Replacements in an antibody Fv against a Gordonia deaminase

A glutamate ringed by basic side chains from the antibody is the most distinctive residue of this site on the target, the 2-iminobutanoate/2-iminopropanoate deaminase of Gordonia. It belongs to a surface of helices and loops where acidic residues lie among valines and alanines. All the structures and binding effects described here are computed, and none has been measured.

Target sequence: MSRVRLNGSAALHDGGFAYSATVAPGPLLFTAGISPLDADGVVEAPGDVVAQTRKCLQNLSVVLAEQGASMADIAKLTIYVAERLQVDLSVAWDAVVAEFGSEIPPAMMLGVTVLPYDEQVVEIEAIAAPGRG

Starting Fv: VH: DVQLQESGPSLVKPSQTLSLTCSVTGDSVTRDYWSWIRKFPGNRLEYMGYVNPRGYIFYNPSLKSRISITRDTSKNQYYLDLNSVTTEDTATYYCANYTRGYWGQGTLVTVSA VL: DIVLTQSPATLSVTPGNSVSLSCRASQSIKAGLHWYQQKSHESPRLLIKYAFRLESGIPSRFRGRGRGTRFRLSINSVETEDFGMYFCQQGRDTLSTFGGGTKLEIK

In silico complex, binder last:
Amino acid sequence: MSRVRLNGSAALHDGGFAYSATVAPGPLLFTAGISPLDADGVVEAPGDVVAQTRKCLQNLSVVLAEQGASMADIAKLTIYVAERLQVDLSVAWDAVVAEFGSEIPPAMMLGVTVLPYDEQVVEIEAIAAPGRG
Amino acid sequence: DVQLQESGPSLVKPSQTLSLTCSVTGDSVTRDYWSWIRKFPGNRLEYMGYVNPRGYIFYNPSLKSRISITRDTSKNQYYLDLNSVTTEDTATYYCANYTRGYWGQGTLVTVSA
Amino acid sequence: DIVLTQSPATLSVTPGNSVSLSCRASQSIKAGLHWYQQKSHESPRLLIKYAFRLESGIPSRFRGRGRGTRFRLSINSVETEDFGMYFCQQGRDTLSTFGGGTKLEIK
């Protein structure tokens, strides 16, 4: 059984994501900010929120797998988008929905002014609870 | 409500450039993601590309050497140019809103000598 | 490219009966599948986004399900207005691709 239990809300609007996650006792895995870099450290698809969100999710999956975790072990997801329009957040969110379907962990998405690499427009971080509870 | 209308010639000769206009109403061409999609005879659909609010463009790799997507923000229009067409480019061409899935009516373009 | 294979190519049904349309992806697209309806001389109409999310204004007799490589669109109690072409589209990849379509016709 997963150590992560995703909880909706009986009182609030169904936002399409879990409002909270309860984690059974055990180690927590905290990731760095995951950037849309290729193997050579180059930003993929410069300026493209759609492609960069997908790349960040792919890189996140690799980081989790190296520590024995999967995307299903994520208890908290935070997405940063270096753009100014709500539609740019919406297309980033589309990639999250495509990845998780109906099992979206508690997630926060923010528009930010800049991210650290040239032409980077997306960064993702996660907190996960690998193992079985 | 968002509405999209394709316009342009219905007949283009081989080796020429196919040029289409999408006129957008009810939203700004600079505030959303806007696509070109085509439907071949036999109902096969092909995604051609999109332009984002900043003006970044994604092109289908199979078309990248021949395709150009541009926009004119003052007219609230975006455009498709497809160079060096052949009869295999005969299709109904649609403009579409990427994020919400609204499509124009489509315009049939026949490539014939 | 991610190939989507729709089956059957044609589905004949008497109004009032229920149907299920299939879309199979050549590799996992997670939940990144959308369903469109296109009637003759009309633009495509988005029905379902992300495998299961029914779009506003679409009747509740339409239902999507699936994840990974296998997806289905169900129509409970088909109405005469439902006849036409149905396409699946994957939005998992930056390069979106479409299925070949299923024609829903009156029996």

Residues are numbered sequentially along each chain, not by an antibody scheme, and the Fv's are marked heavy or light. Each mutant is made from the current lead and compared with it, beginning with the starting Fv.

1. Heavy Asp32 to Gln, in CDR-H1, leaves predicted binding about the same. Either side chain only grazes target Val87, so the charge seems to matter little here. Small gains elsewhere, including a hydrogen bond from light Thr94 to target Arg54, bring no clear benefit, and the replacement is not kept.

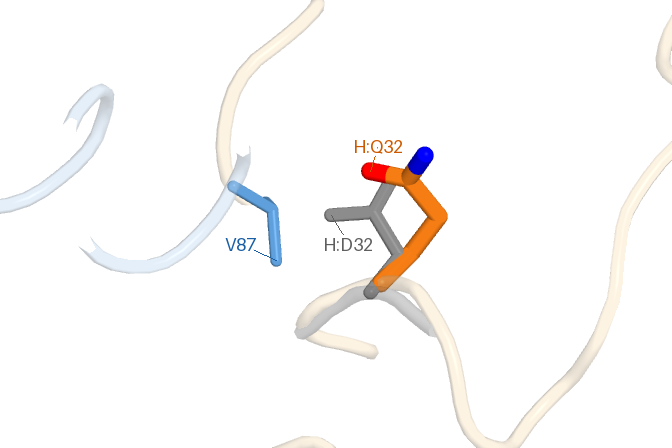
Heavy Asp32 to Gln beside target Val87, with the old side chain gray, the new one orange and target residues blue. Each close-up shows one of several predicted models, with close polar atoms joined by dashes; the text follows the consensus of the predictions, so the two can differ.

2. With light Lys30 to Arg, in CDR-L1, the modelled interaction is essentially unchanged. Arginine lies against target Glu99 and forms a salt bridge just as lysine does, suggesting that either long, positive side chain serves. Lysine stays.

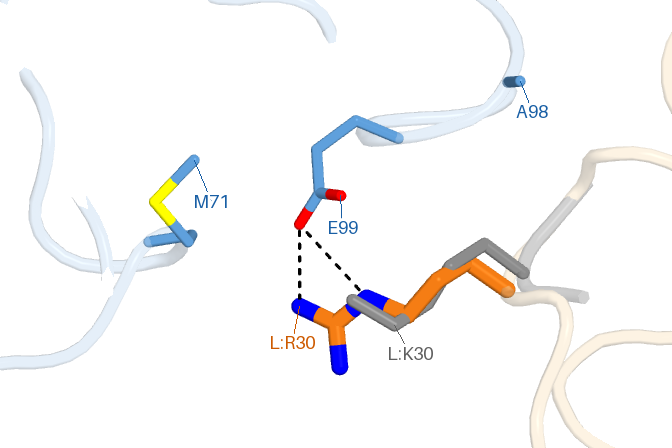
Light Lys30 to Arg, with target Met71, Ala98 and Glu99.

3. The mutant combining heavy Tyr33 to Leu, in CDR-H1, with light Lys30 to Tyr is predicted to bind far worse. In the current lead, heavy Tyr33 rests against target Val87, Asp88 and Val91 and hydrogen-bonds to the aspartate. Leucine cannot make that bond, nor can tyrosine reproduce the lysine's salt bridge. The mutant cannot be placed reliably on the target, and either loss could contribute.

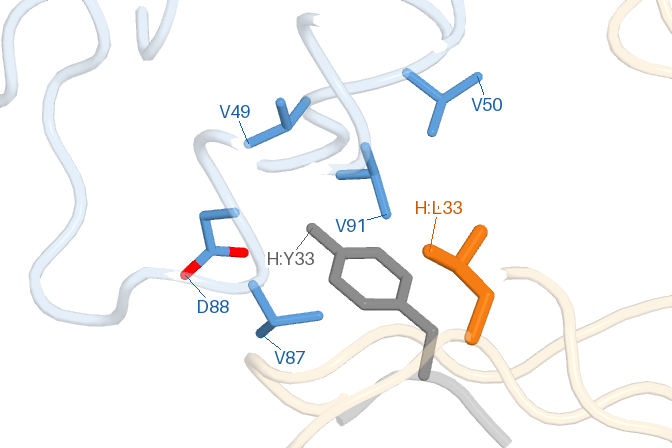
Heavy Tyr33 to Leu, with target Val49, Val50, Val87, Asp88 and Val91.

4. Light Tyr50 to Thr and light Phe52 to Leu, both in CDR-L2, make little difference to predicted binding. Threonine still meets target Val97 and Ala98 but loses the tyrosine's hydrogen bond and packing with target Asp94. Leucine only brushes target Ser102, where phenylalanine covers both it and Gly101. Those contacts appear dispensable in this combination, which is not carried forward.

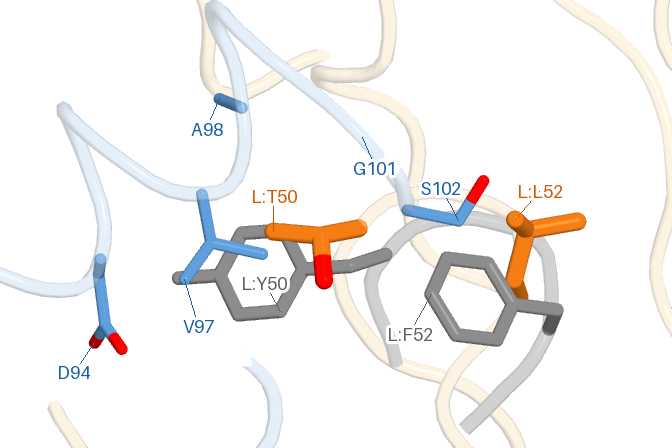
Light Tyr50 to Thr and light Phe52 to Leu, with target Asp94, Val97, Ala98, Gly101 and Ser102.

5. Heavy Pro53 to Arg, in CDR-H2, comes with light Phe52 to Trp, and predicted binding is weaker. The arginine keeps proline's contact with target Leu85 and adds salt bridges to target Glu83 and Asp88, while tryptophan leans on target Ser102. However, heavy Tyr33 loses its packing against target Val87 and Asp88, as does heavy Tyr50 against target Val50. That disturbance may outweigh the new charge pairs.

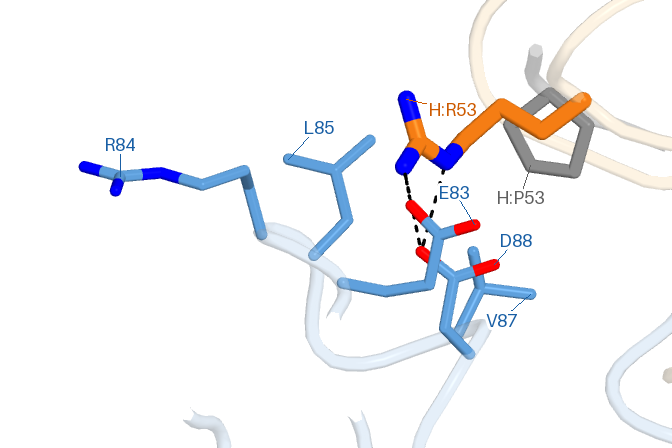
Heavy Pro53 to Arg, with target Glu83, Arg84, Leu85, Val87 and Asp88.

6. When heavy Tyr33 to Leu is paired with light Lys49 to Gly, in the framework, the modelled interaction gets much weaker. No dependable structure emerges. The lysine has only a glancing contact with target Asp94, so the lost tyrosine is the likelier cause, although glycine could also loosen the base of CDR-L2.

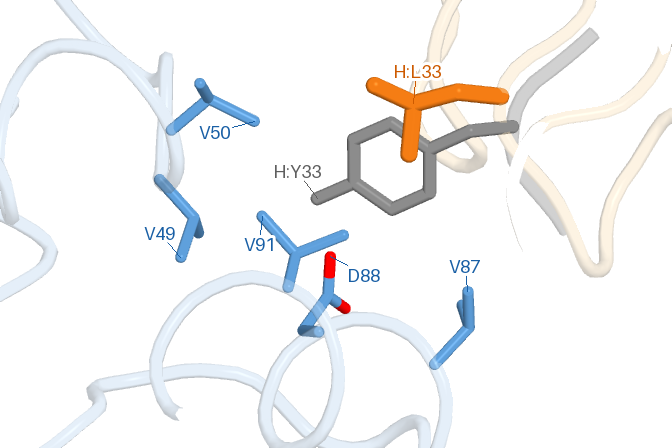
Heavy Tyr33 to Leu, shown against target Val49, Val50, Val87, Asp88 and Val91.

7. Heavy Pro53 to Gly with light Phe52 to Ala makes predicted binding far weaker. These replacements remove the rings that meet target Leu85 and target Gly101 and Ser102, respectively. Glycine may also free a loop that proline restrains, but with the binding geometry uncertain and both changes made together, the cause stays open.

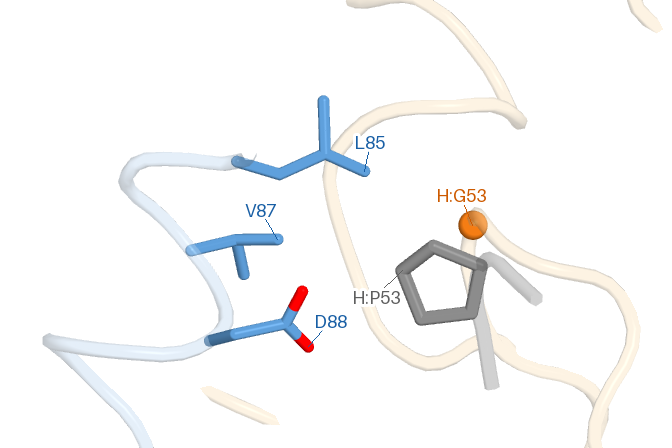
Heavy Pro53 to Gly, with target Leu85, Val87 and Asp88.

8. Heavy Tyr33 to Ala, on its own, is predicted to bind much worse. The complex has no well-defined arrangement, and here the loss belongs to this position alone. A methyl group presumably cannot replace a ring that covers target Val87 and Val91 while offering a hydroxyl to target Asp88.

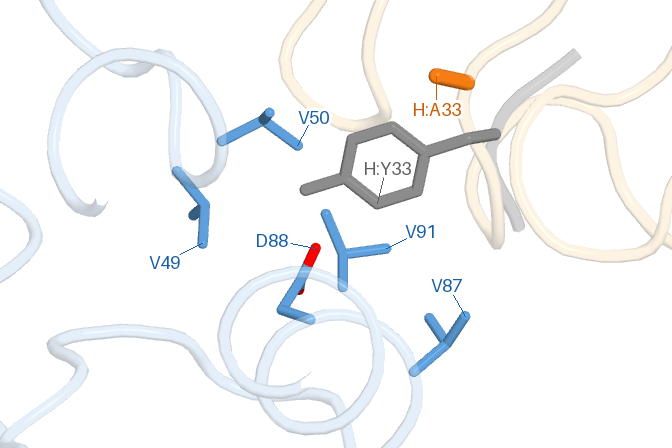
Heavy Tyr33 to Ala, with target Val49, Val50, Val87, Asp88 and Val91.

9. After heavy Asp32 to Glu, predicted binding holds roughly level. The longer acid still only skims target Val87, and heavy Tyr33 loses its packing against target Asp88 while keeping the hydrogen bond. As with glutamine, the position looks peripheral, and the starting Fv remains the current lead.

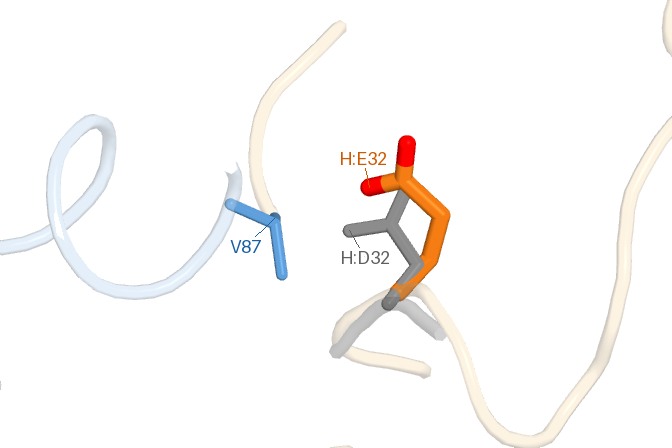
Heavy Asp32 to Glu beside target Val87.

10. Heavy Tyr50 to Phe, in CDR-H2, and light Arg92 to His, in CDR-L3, together weaken the modelled interaction. Phenylalanine gives up the hydrogen bond to target Asp48 and the contact with target Val50. Histidine retains the backbone hydrogen bond to target Arg54 but not the salt bridge to target Glu99. Each replacement deprives a carboxylate of a partner, and their effects cannot be separated.

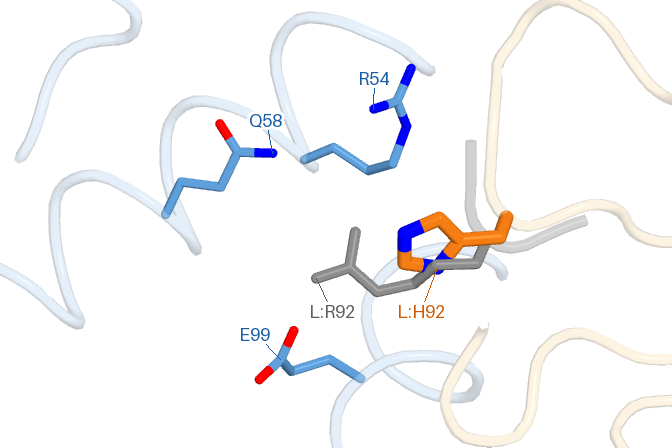
Light Arg92 to His, with target Arg54, Gln58 and Glu99.

11. For heavy Tyr33 to Gln plus light Phe52 to Arg, predicted binding is much weaker. The model is too uncertain to show new contacts. Glutamine can donate a hydrogen bond but lacks a broad ring to lay against the target's valines, which may be explanation enough. The arginine's share is unknown.

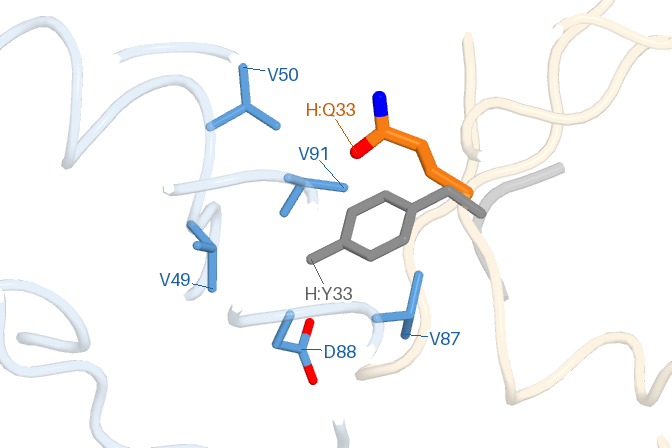
Heavy Tyr33 to Gln, with target Val49, Val50, Val87, Asp88 and Val91.

12. Heavy Tyr33 to Arg with heavy Tyr56 to Trp, in CDR-H2, gives a mutant predicted to bind far worse. Arginine could in principle pair with target Asp88, and tryptophan could inherit heavy Tyr56's contact with target Asp48, yet no trustworthy complex results. Positive charge seems a poor substitute for the heavy Tyr33 ring, though tryptophan may add to the cost.

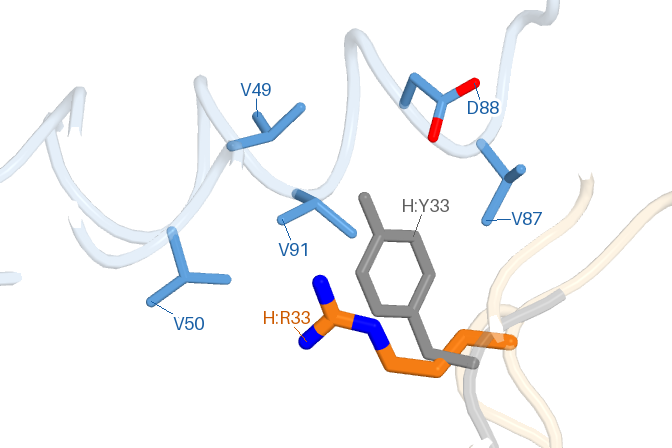
Heavy Tyr33 to Arg, with target Val49, Val50, Val87, Asp88 and Val91.

13. With light Phe52 to Asp alone, predicted binding is stronger, and this mutant becomes the current lead. The ring's packing against target Gly101 and Ser102 disappears, and aspartate makes no lasting contact. Neighbouring light Arg53, however, gains a hydrogen bond to the backbone of target Gly101, and heavy Arg54 settles against target Glu83. The benefit may be indirect, with aspartate helping to position the adjacent arginine.

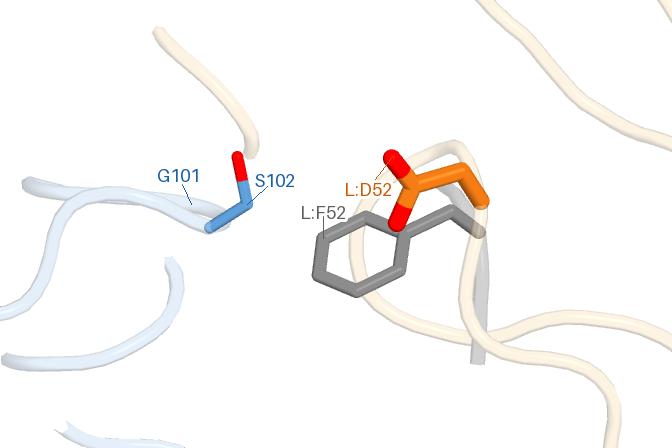
Light Phe52 to Asp, with target Gly101 and Ser102.

14. Heavy Arg31 to Gly, in CDR-H1, and light Gly32 to Thr, in CDR-L1, leave the modelled interaction far weaker. The original residues hardly reach the target, the arginine near Leu85 and Val87 and the glycine near Ala98, and the mutant's placement is unresolved. Contacts do not explain this loss, though crowding or altered loop shape might.

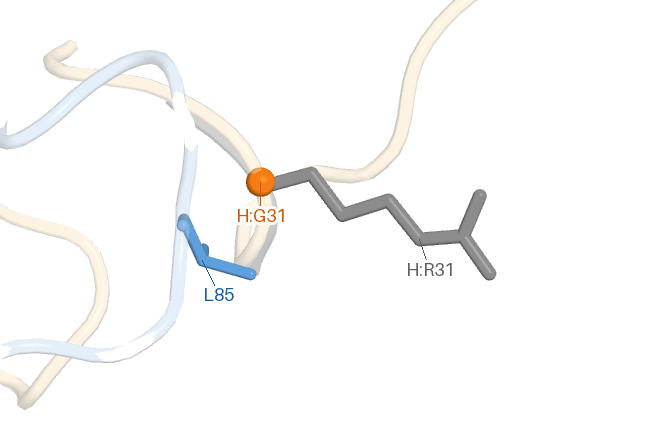
Heavy Arg31 to Gly beside target Leu85.

15. Light Tyr50 to Ile is predicted to bind much worse. Isoleucine still lies against target Asp94, Val97 and Ala98 but cannot hydrogen-bond to the aspartate. Light Arg53 also loses its bond to target Gly101, and light Thr94 its contact with target Ala51. Since mutant 4 tolerates losing the Asp94 bond, the cost may come from these wider shifts, or depend on having light Asp52 nearby.

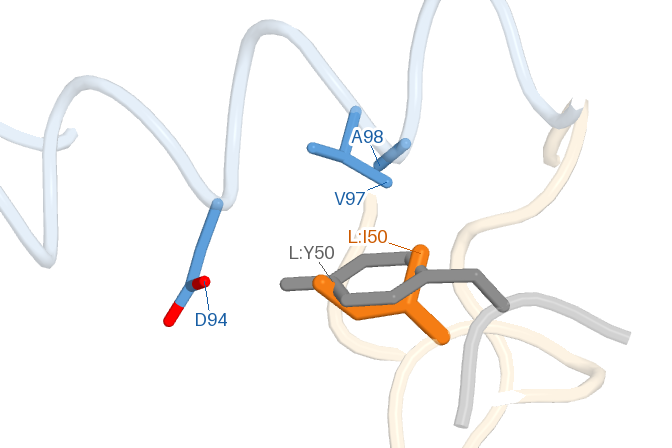
Light Tyr50 to Ile, with target Asp94, Val97 and Ala98.

16. On combining heavy Ile57 to Thr, in CDR-H2, with light Arg92 to Tyr, the modelled interaction gets stronger, and both join the current lead. Tyrosine keeps the backbone hydrogen bond to target Arg54 and trades the salt bridge with target Glu99 for packing against target Ala98. Heavy residue 57 has no persistent contact in either form, but nearby heavy Arg54 gains a salt bridge to target Asp88. A ring plausibly suits the alanine's methyl group, although either replacement could be responsible.

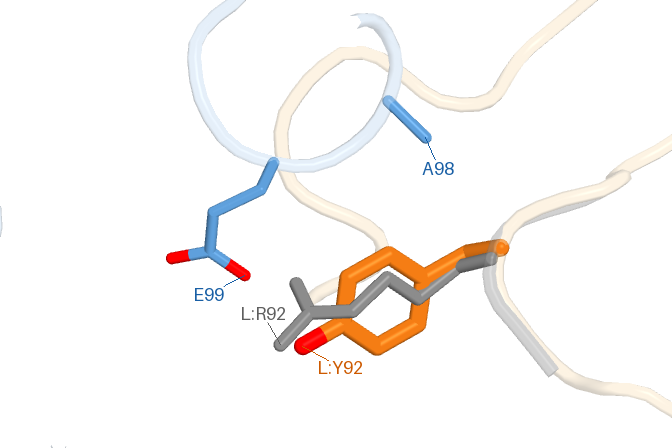
Light Arg92 to Tyr, with target Ala98 and Glu99.

17. Light Gly91 to Ser and light Ser96 to Leu, both in CDR-L3, strengthen predicted binding and are kept. Serine makes the same backbone hydrogen bond to target Arg54 as glycine, light residue 96 has no regular contact before or after, and heavy Arg54 loses its bridge to target Asp88. The contacts do not account for the gain; a steadier loop is one possibility.

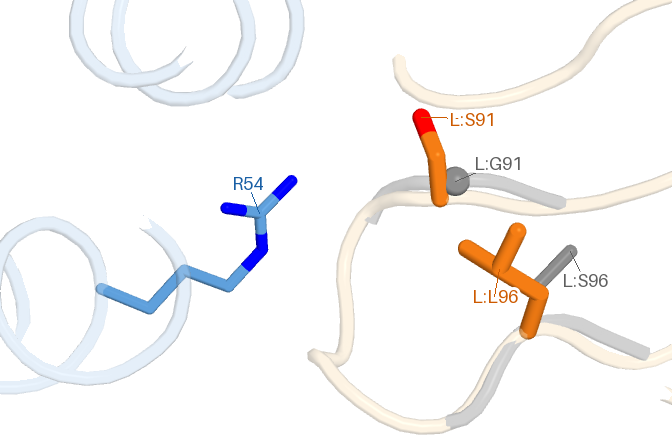
Light Gly91 to Ser and light Ser96 to Leu, with target Arg54.

Mutant 17 is the best design overall, carrying heavy Thr57 and light Asp52, Ser91, Tyr92 and Leu96. It is predicted to bind far better than the starting Fv, and its interface is modelled with confidence.

Final Fv: VH: DVQLQESGPSLVKPSQTLSLTCSVTGDSVTRDYWSWIRKFPGNRLEYMGYVNPRGYTFYNPSLKSRISITRDTSKNQYYLDLNSVTTEDTATYYCANYTRGYWGQGTLVTVSA VL: DIVLTQSPATLSVTPGNSVSLSCRASQSIKAGLHWYQQKSHESPRLLIKYADRLESGIPSRFRGRGRGTRFRLSINSVETEDFGMYFCQQSYDTLLTFGGGTKLEIK

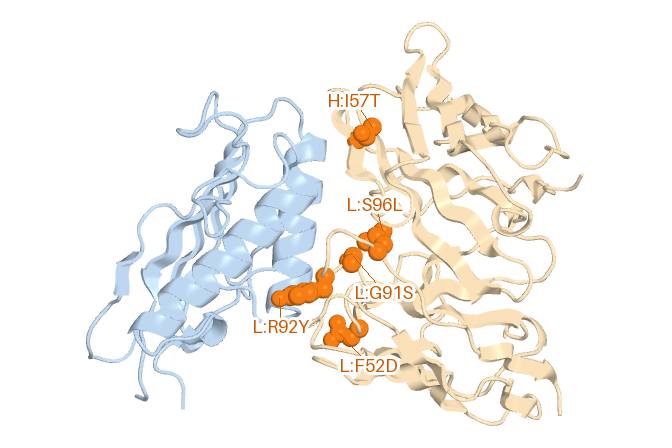
The whole final complex, with the target pale blue, the Fv pale orange and side chains that differ from the start as orange spheres.

Against this target, the predictions favor tyrosines that cover small hydrophobic residues while hydrogen-bonding to a carboxylate. The clearest case is heavy Tyr33, on target Val50, Val87, Val91 and Asp88. The pattern recurs with heavy Tyr50 at target Asp48, light Tyr50 at target Asp94 and, in the final model, light Tyr92 at target Glu99. Heavy Pro53 covers target Leu85, while heavy Tyr98 and Thr99, never varied, add packing on the valines.

Around these, the favored design places positive side chains by the target's acids, light Lys30 at Glu99 and heavy Arg54 at Glu83, and offers the CDR-L3 backbone to target Arg54. The predictions prefer aspartate to phenylalanine at light 52, and support the other retained replacements only as pairs. They argue against replacing heavy Tyr33 or putting isoleucine at light 50. Less directly, they also discourage changing heavy Pro53, changing heavy Arg31 and light Gly32 together, or adding salt bridges at the expense of tyrosine packing.